# Tuning an antibody Fv against phosphoribosyl-ATP pyrophosphatase

The target is phosphoribosyl-ATP pyrophosphatase: MKNFETLFAELSEKAATRPAGSRTVAELESGVHGIGKKVVEEAAEVWMAAEYESDEAAAEEISQLLYHLQVLMLAKGLTLEDVYKHL

The starting Fv, with heavy (H:) and light (L:) chains each numbered sequentially, is: VH: QVQLVQSGAEVKKPGSSVKVSCKASGGITIGFGISWVRQAPGQGLEYLGWIDLDNGETKYNEKFKGRVTITADKSTSTAYMELSSLRSEDTAVYYCARLFYRRRYKRYFIGYWGQGTMVTVSS VL: DVVMTQSPLSLPVTLGQPASISCRSSQSLLDSNGNTFLYWFQQRPGQSPRRLIYKASKRFSGVPDRFSGSGSGTDFTLKISRVEAEDVGVYYCMQNLEHPFTFGQGTKLEIK

In silico complex, binder last:
């Protein structure tokens, strides 16, 4: 099962190899502005699911937000350590 | 957690208008909206329309053909439903309900309901 | 408009026994991705409607697991596995696939 660390390794690989048809590569190519819009959209989905639906729906949306945050990290050249040192 | 608080009961004469308010506690605009539904005494539920508080977009049930106007004040997180040219058959409890958008499904969903506002139209 | 038809309109049930309410839509409530857009609401006497089920089968937080929804396309069912006194009220289906949202006529559940 993936966790935050193994997901980041997977997305880092996709950023480096740029496989055809990758949604991660397409999102990276949209730049920080495009990625940032996805982050905001997904945060809203997390909120709606958590407040009005179910724990399962909220967990699904949280996983999608974590994904988009990692794409943003790649676009900015941030590492896991760069983020973790502020926790 | 989010509460919808509606204005008090109203008694109106035929031909007049009524404006019901619905205040959302925790006032937030992203993905946030208010829908309106009514229920005549002893009858079922009837959809009136909605407003999306993020962008101000409204949609109305065509059955009411311009008699219903839905507005909002984002600064107070309050939506309003105004029904004009009142008739006795407009006597009903008017509910607001939280409207929220799920981009994943490209659909609006209904959340919590307000307590209802009784509007009585009689001469 | 999508027409929603419930049956039965009146449902007397013995306490502790199961109950089943049907809802039929005049058109499919599926989108192109296979998601279904059907709600069930409960309205207890003198109260506002309360959300029970969305997307035909998903319970909202706080809804007891004795409530379950099923169905797809045009035919839907709400089941209560063991009716309790607090379940008395009127149950409505609603579609949220298309504007305007439309409701079934309601099913009044009573303890006999």
């Amino acid at each position: 099962m993936k966790n935050f660390e193994t997901l980041f390794a997977e997305l880092s690989e996709k950023a480096a190899t740029r496989p055809a048809g990758s949604r991660t590569v397409a999102e990276l190519e949209s730049g920080v502005h495009g990625i940032g819009k996805k982050v905001v959209e997904e945060a809203a989905e997390v909120w709606m699911a958590a407040e009005y639906e179910s724990d399962e729906a909220a967990a699904e949306e949280i996983s999608q937000l974590l994904y988009h945050l990692q794409v943003l990290m790649l676009a900015k050249g941030l590492t896991l350590e760069d983020v973790y040192k502020h926790l | 957690q989010v509460q919808l608080v509606q204005s008090g009961a109203e008694v109106k004469k035929p031909g007049s208008s009524v404006k019901v308010s619905c205040k959302a506690s925790g006032g937030i605009t992203i993905g946030f909206g208010i829908s309106w539904v009514r229920q005549a005494p002893g009858q079922g539920l009837e959809y009136l329309g909605w407003i999306d508080l993020d962008n101000g977009e409204t949609k109305y049930n065509e059955k009411f053909k311009g008699r219903v106007t839905i507005t909002a004040d984002k600064s107070t997180s309050t939506a309003y439903m105004e029904l004009s040219s009142l008739r006795s058959e407009d006597t009903a409890v008017y509910y607001c309900a939280r409207l929220f958008y799920r981009r994943r499904y490209k659909r609006y969903f209904i959340g919590y309901w307000g307590q209802g506002t009784m509007v009585t139209v009689s001469s | 408009d999508v027409v929603m038809t419930q049956s039965p309109l009146s449902l007397p049930v013995t306490l502790g026994q199961p109950a089943s309410i049907s809802c039929r839509s005049s058109q499919s409530l599926l989108d192109s991705n296979g998601n279904t857009f059907l709600y069930w609401f409960q309205q207890r006497p003198g109260q506002s409607p309360r959300r029970l089920i969305y997307k035909a089968s998903k319970r909202f937080s706080g809804v007891p697991d004795r409530f379950s929804g099923s169905g797809s396309g045009t035919d839907f069912t709400l089941k209560i596995s063991r009716v309790e006194a607090e379940d008395v009220g009127v149950y409505y289906c609603m579609q949220n696939l298309e504007h305007p949202f439309t409701f079934g006529q309601g099913t009044k559940l009573e303890i006999k």

All structures and outcomes here come from comparing computer-predicted complexes, and none is measured.

## 1. H:R102Y + L:S61T

H:R102, in CDR-H3, forms salt bridges with target E45, E53 and E61. L:S61, in CDR-L2, shares a backbone-to-backbone hydrogen bond with target E53.

The mutant is inferior by the score to the starting design, which remains the baseline. No reliable pose emerges. Removing a positive charge from a cluster of glutamates is the likely cause, although the two swaps are not separated.

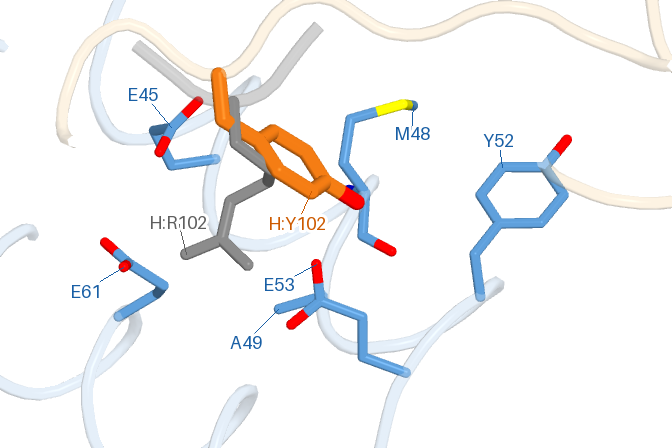
H:R102Y overlaid on the baseline pose, with the old side chain gray, the new one orange, and target residues including E45, E53 and E61 blue. Here and below, any dashes link polar atoms that lie close in one sampled model; the text follows the consensus of the predictions, so the two can differ.

## 2. H:R103F

H:R103 lies against target E41 and forms a salt bridge with it, while its backbone hydrogen-bonds to target E45.

By the score, phenylalanine is inferior, and the swap is dropped. The complex cannot be placed with confidence, which suggests that this baseline relies on the charge pairing with E41.

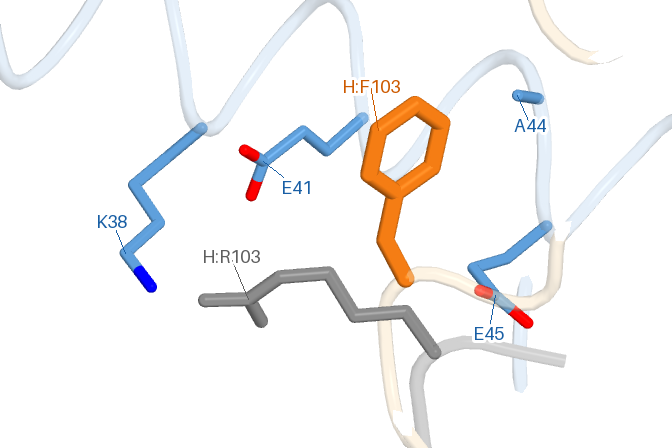
H:R103F beside target K38, E41, A44 and E45.

## 3. H:F100Y

The ring of H:F100, in CDR-H3, rests against target M48, Y52 and E53.

This mutant is far superior by the score and becomes the baseline. Tyrosine keeps that packing and adds a hydrogen bond to target E53, while L:Y54 loses one to target S54. The gain probably comes from the hydroxyl, which offers the glutamate a polar partner without giving up the ring's fit.

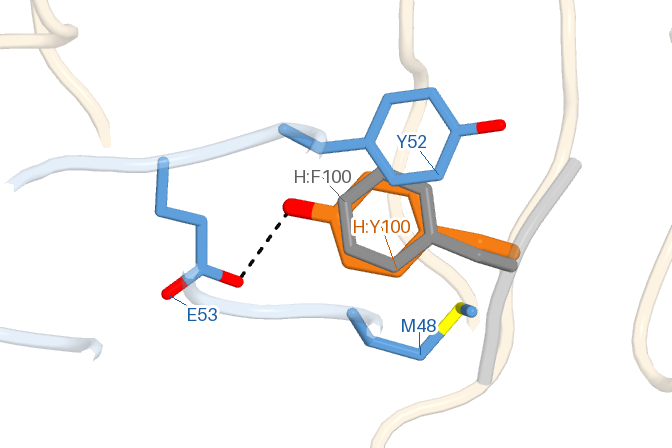
H:F100Y with target M48, Y52 and E53.

## 4. H:Y100V

Valine replaces H:Y100, which contacts target M48 and Y52 and hydrogen-bonds to E53.

The result is far inferior by the score, so tyrosine stays. There is no dependable pose to inspect, but a short, branched side chain presumably cannot span the same surface, and it has no hydrogen-bonding group.

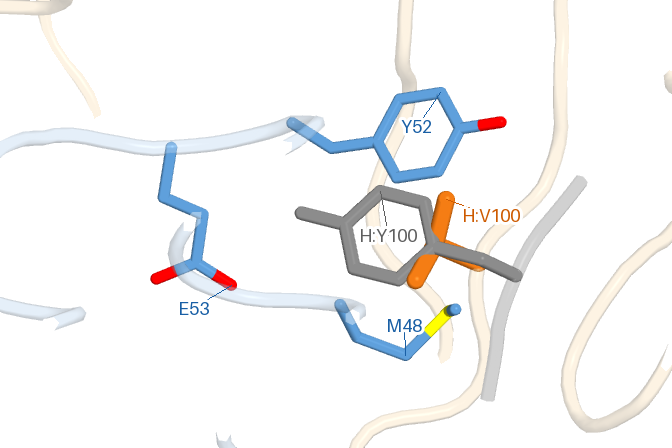
H:Y100V near target M48, Y52 and E53.

## 5. H:Y100D + L:F60R

Both original rings touch target Y52 and E53, and H:Y100 also reaches M48.

The pair proves far inferior by the score and is discarded. The prediction settles on no clear arrangement. Aspartate would put a negative charge near target E53, a plausible source of repulsion, though losing either ring may also matter.

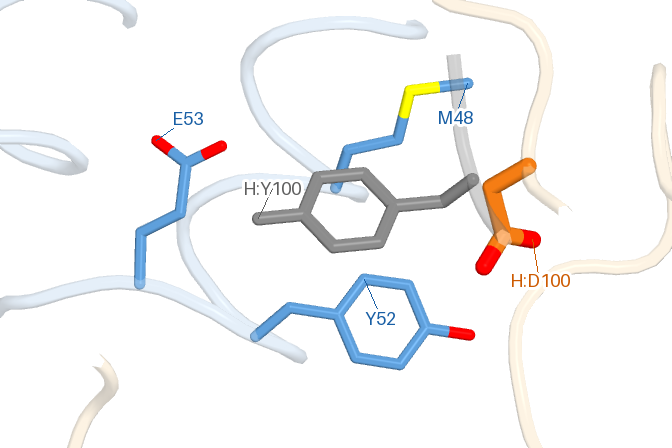
H:Y100D alongside target M48, Y52 and E53.

## 6. H:R103K + H:Y112N + L:F60P

H:R103 pairs with target E41. H:Y112 leans on target Y52 and hydrogen-bonds to the E51 backbone, while L:F60 covers target Y52 and E53.

The score is essentially unchanged, and the baseline stands. Lysine preserves the salt bridge and the backbone bond to target E45, but H:N112 and L:P60 only graze the target. Nearby, L:R51 gains packing against target Y52, L:S61 gains a bond to the E53 backbone, and L:Y54 trades its E53 bond for one to the S54 backbone. These adjustments may offset the missing rings.

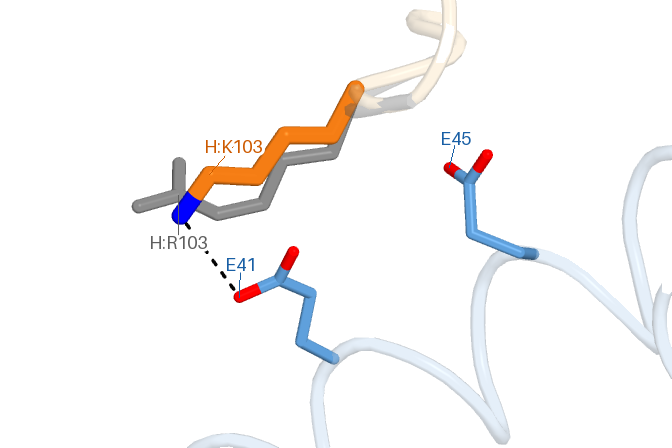
H:R103K with target E41 and E45.

## 7. L:F60Y + L:S61R

In CDR-L2, L:F60 sits against target Y52 and E53, and L:S61 bonds to E53 through their backbones.

This combination is inferior by the score and is not kept. L:R61 gains a salt bridge to target D55 and a hydrogen bond to the A50 backbone, but L:Y60 packs only against Y52. Meanwhile H:R98 loses its hold on target Y52, and H:T29 leaves target W47. Those losses seem to outweigh the gains, even with H:I28 and H:F32 picking up contacts on W47 and Y52, respectively.

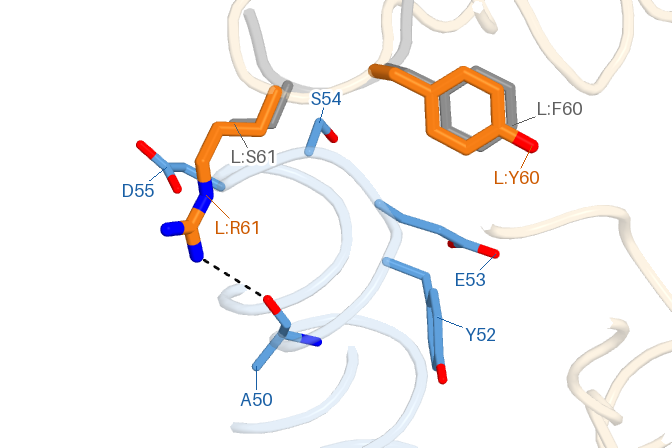
L:F60Y + L:S61R among target A50, Y52, E53, S54 and D55.

## 8. H:G111L + L:F60I

H:G111, in CDR-H3, only brushes target Y52, whereas L:F60 packs against both Y52 and E53.

The baseline holds, as the mutant is inferior by the score. H:L111 now presses on target Y52, but H:R98 and H:Y112 stop doing so, and L:I60 hardly reaches it. H:Y112 also loses its bond to the target E51 backbone. Added bulk in place of glycine may displace better-placed neighbours.

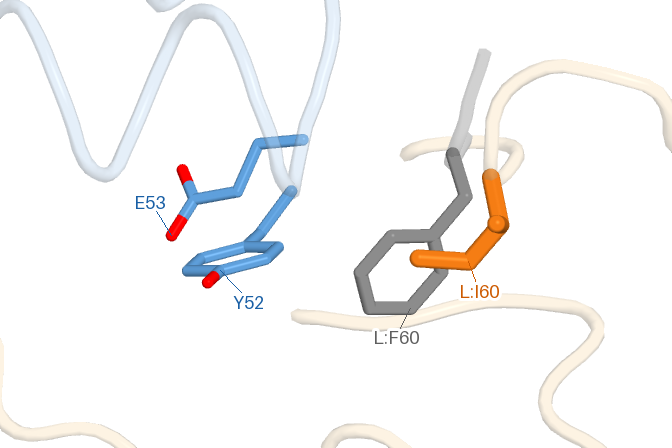
L:F60I next to target Y52 and E53.

## 9. H:Y100R + L:Y54R + L:S61N

All three original residues hydrogen-bond to target E53: H:Y100 and the framework residue L:Y54 through their side chains, L:S61 through its backbone.

By the score the mutant is far inferior, and it is set aside. It yields no trustworthy pose. Arginines might seem natural partners for a glutamate, but here charge apparently fails to replace the tyrosines' shape and packing.

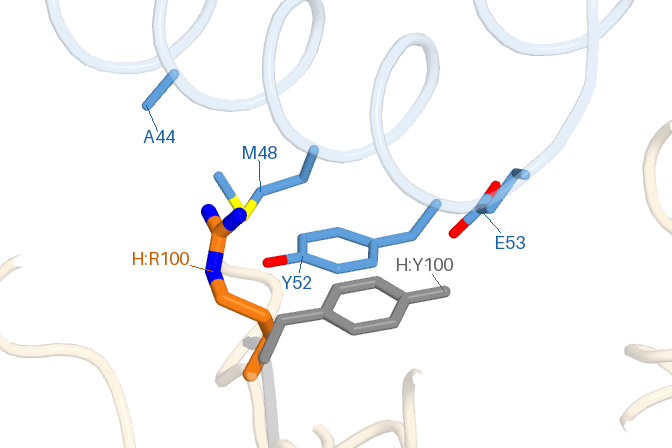
H:Y100R overlaid on the baseline pose, with target A44, M48, Y52 and E53.

## 10. H:R103N + H:G111Q

H:R103 supplies a salt bridge to target E41, and H:G111 makes only glancing contact with target Y52.

Together the swaps are inferior by the score, and neither is retained. H:N103 keeps the backbone bond to target E45 but loses E41. H:Q111 settles against target Y52, as does H:F32, while H:R98 loses its contacts there and H:T29 leaves target W47. The echo of mutant 8 suggests crowding at H:111, possibly compounded by the lost charge.

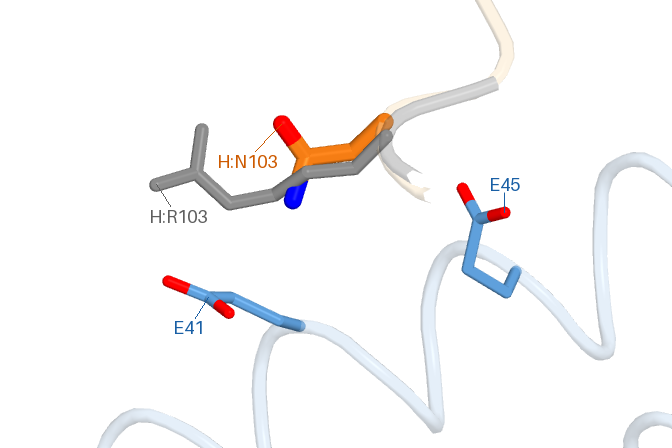
H:R103N beside target E41 and E45.

## 11. L:F60L + L:H99M

L:F60 lies across target Y52 and E53. L:H99, in CDR-L3, has no consistent contact with the target.

The mutant is superior by the score, and both swaps enter the baseline. L:L60 packs only against target E53, and L:M99 still makes no lasting contact. The contacts do not explain the gain, and neither swap can be credited alone.

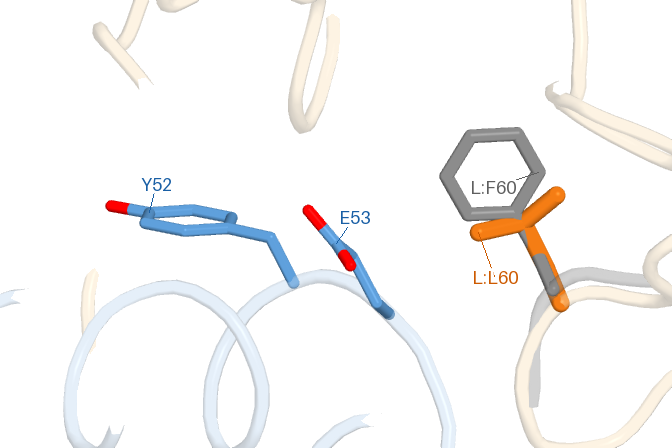
L:F60L with target Y52 and E53.

## 12. H:Y100L + H:Y101T

H:Y100 occupies the patch formed by target M48, Y52 and E53, while H:Y101 just skims target E45 and M48.

This pair is far inferior by the score and goes no further. Its placement on the target is unresolved. Leucine is hydrophobic but lacks both the flat ring and the hydroxyl, a likely cost. H:Y101 might also help shape the loop.

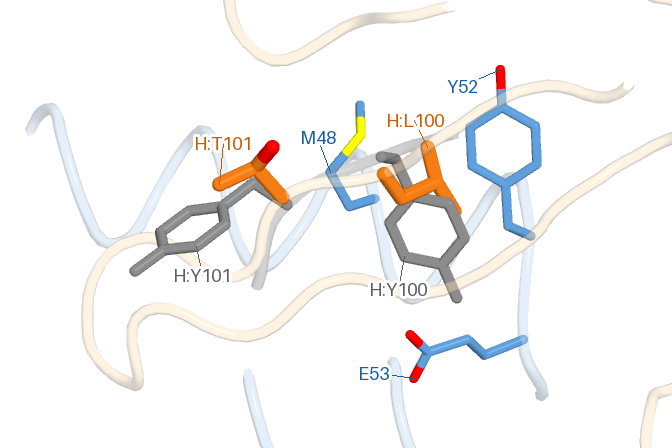
H:Y100L + H:Y101T overlaid on the baseline pose, near target M48, Y52 and E53.

## 13. H:I30R + H:F32L + H:R103F

Neither H:I30 nor H:F32, both in CDR-H1, touches the target steadily. In this baseline H:R103 packs against target E41 without a salt bridge, and its backbone bonds to target E45.

By the score this mutant is superior, so all three swaps carry forward. H:L32 now meets target M48, and H:F103 lies against E41 and E45 while keeping the backbone bond. H:R30 finds no stable partner, and H:R98 loses its hydrogen bond to target Y52.

The added packing may explain the gain, but no swap is isolated. H:R103F alone is inferior in mutant 2, so its effect appears to depend on context, or its companions compensate for it.

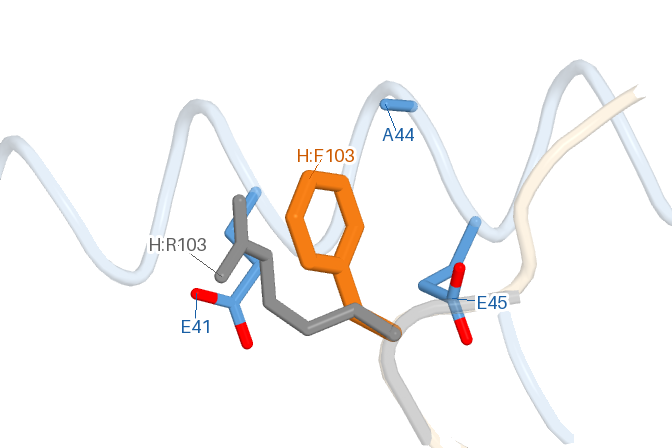
H:R103F alongside target E41, A44 and E45.

## 14. H:R30K + H:Y100F + H:R104F

H:R30 has no regular target contact, and H:Y100 hydrogen-bonds to target E53. H:R104 forms salt bridges with target E42 and E61, and its backbone bonds to E45.

The outcome is far inferior by the score, leaving the baseline in place. No convincing pose is found. Reversing the favorable swap of mutant 3 while removing a charge between two glutamates probably costs on both counts.

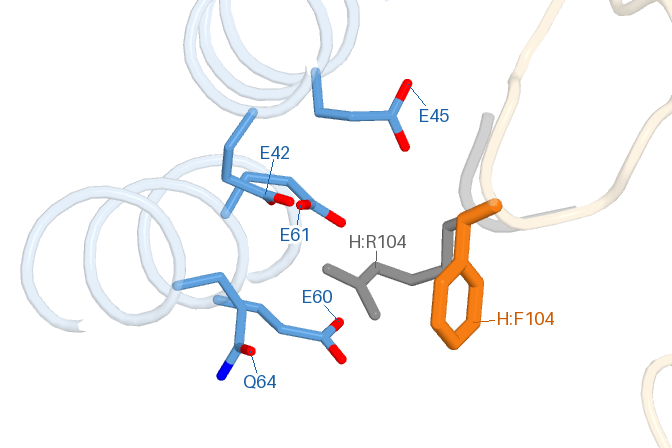
H:R104F overlaid on the baseline pose, with target E42, E45, E60, E61 and Q64.

## 15. H:Y100L

Here the only residue changed is H:Y100, with its packing against target M48, Y52 and E53 and its hydrogen bond to E53.

Leucine is far inferior by the score, and tyrosine is retained. The pose is again uncertain. This swap is damaging by itself, so the result of mutant 12 need not depend on H:Y101T.

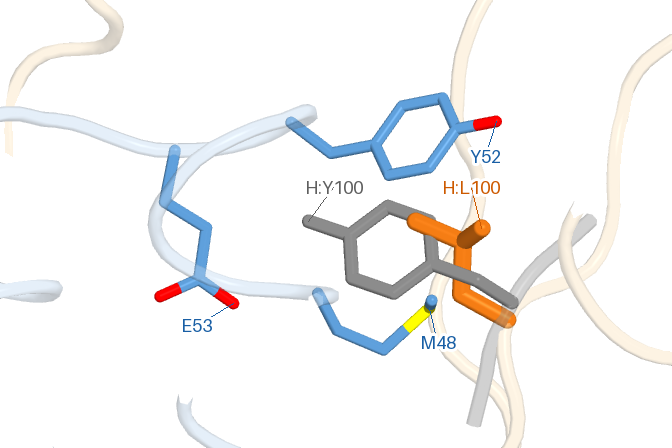
H:Y100L near target M48, Y52 and E53.

## 16. H:T29Y + H:Y100I

H:T29, in CDR-H1, touches target W47, and H:Y100 engages target M48, Y52 and E53.

Judged by the score, the mutant is far inferior and is not adopted. H:Y29 covers target A44 as well as W47. H:I100 keeps M48 and Y52 but loses E53 entirely, and H:R102 no longer packs against target E61. The broader CDR-H1 contact seems unable to repay those losses.

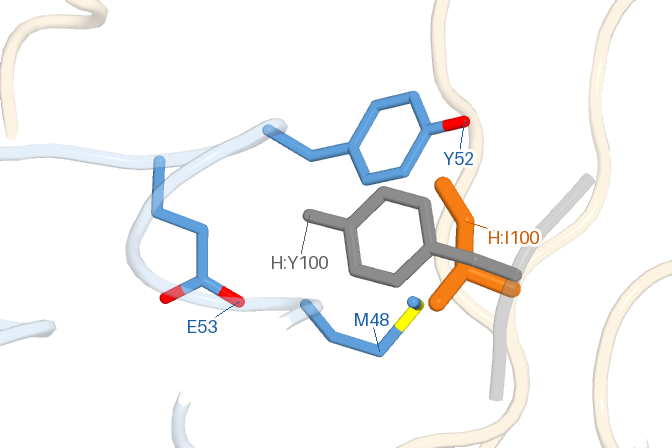
H:Y100I with target M48, Y52 and E53.

## 17. H:R30L + H:R102K

H:R30 lacks a steady target partner, whereas H:R102 forms salt bridges with target E45, E53 and E61.

The swaps are far inferior by the score, and both arginines stay. H:L30 remains unengaged, and H:K102 keeps the salt bridges, though its packing shifts from target E61 to E53. H:R104 also stops packing against E61, and H:F103 exchanges packing on target E45 for A44. Arginine's broad, flat tip may organize this cluster better than lysine can, but an indirect effect of H:R30L is also possible.

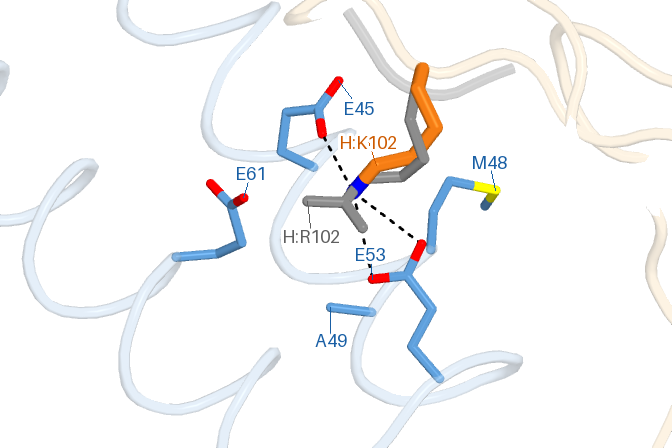
H:R102K among target E45, M48, A49, E53 and E61.

## 18. H:Y100W + H:Y112W + L:R59S

H:Y100 hydrogen-bonds to target E53. H:Y112 rests on target Y52 and bonds to the E51 backbone, and L:R59 lightly touches target S54.

This mutant is far inferior by the score, so the baseline is unchanged. H:W100 reproduces the tyrosine's contacts, hydrogen bond included, and L:S59 still grazes S54. H:W112 keeps Y52 but loses the E51 bond, while H:L32 and H:R98 gain contacts with Y52. These changes hardly explain so large a drop; the bulkier rings may fit less comfortably.

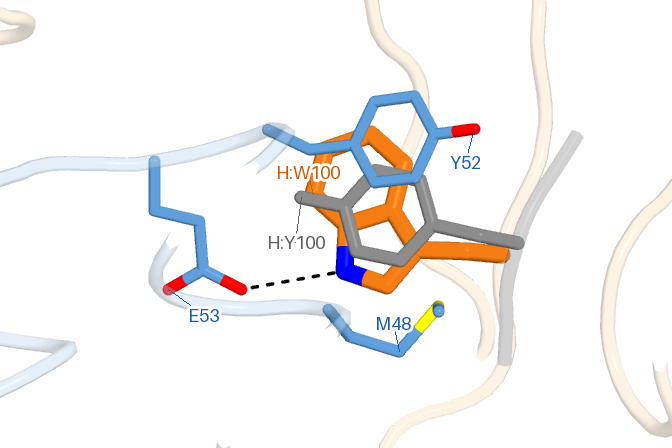
H:Y100W beside target M48, Y52 and E53.

## What the predictions favor

The best design is mutant 13, which carries H:I30R + H:F32L + H:F100Y + H:R103F + L:F60L + L:H99M. It is far superior to the start by the score, and its interface is predicted with confidence.

Its sequence is: VH: QVQLVQSGAEVKKPGSSVKVSCKASGGITRGLGISWVRQAPGQGLEYLGWIDLDNGETKYNEKFKGRVTITADKSTSTAYMELSSLRSEDTAVYYCARLYYRFRYKRYFIGYWGQGTMVTVSS VL: DVVMTQSPLSLPVTLGQPASISCRSSQSLLDSNGNTFLYWFQQRPGQSPRRLIYKASKRLSGVPDRFSGSGSGTDFTLKISRVEAEDVGVYYCMQNLEMPFTFGQGTKLEIK

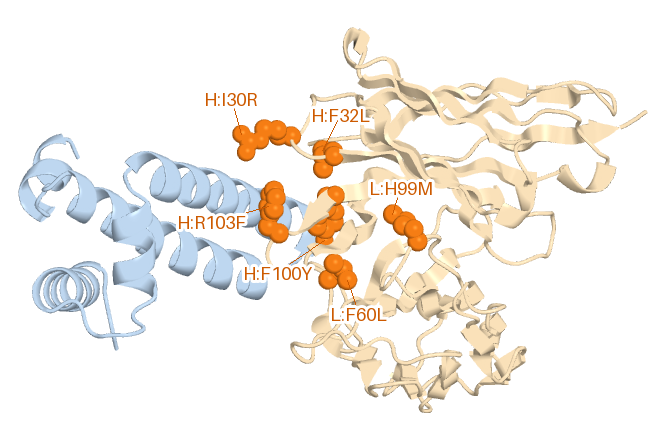
The whole final complex, with the target pale blue, the binder pale orange, and side chains that differ from the start as orange spheres.

The clearest preference is for tyrosine at H:100, where a ring covers target M48 and Y52 and a hydroxyl reaches E53. Phenylalanine, valine and leucine are each far inferior in single-swap comparisons, and every combination that replaces this tyrosine is far inferior too.

The target's acidic cluster of E42, E45, E53 and E61 appears to favor arginine at H:102 and H:104, although the evidence comes from combined swaps. H:103 is more flexible: arginine, lysine or, in a suitable context, phenylalanine can cover target E41 while the backbone bonds to E45.

Around target Y52 and E53, the modelled interface relies on packing from H:R98, the rings and hydrogen bonds of H:Y112 and L:Y54, and bonds from L:R51 and L:S61 to the target backbone. L:60 need not be aromatic, and leucine serves there. At the edge, modest side chains suffice, with H:T29 on target W47 and H:L32 on M48.

The predictions argue against replacing H:Y100, removing the arginines at H:102 and H:104, or enlarging H:G111. They also caution against pursuing a new contact at the expense of those already surrounding target Y52 and E53.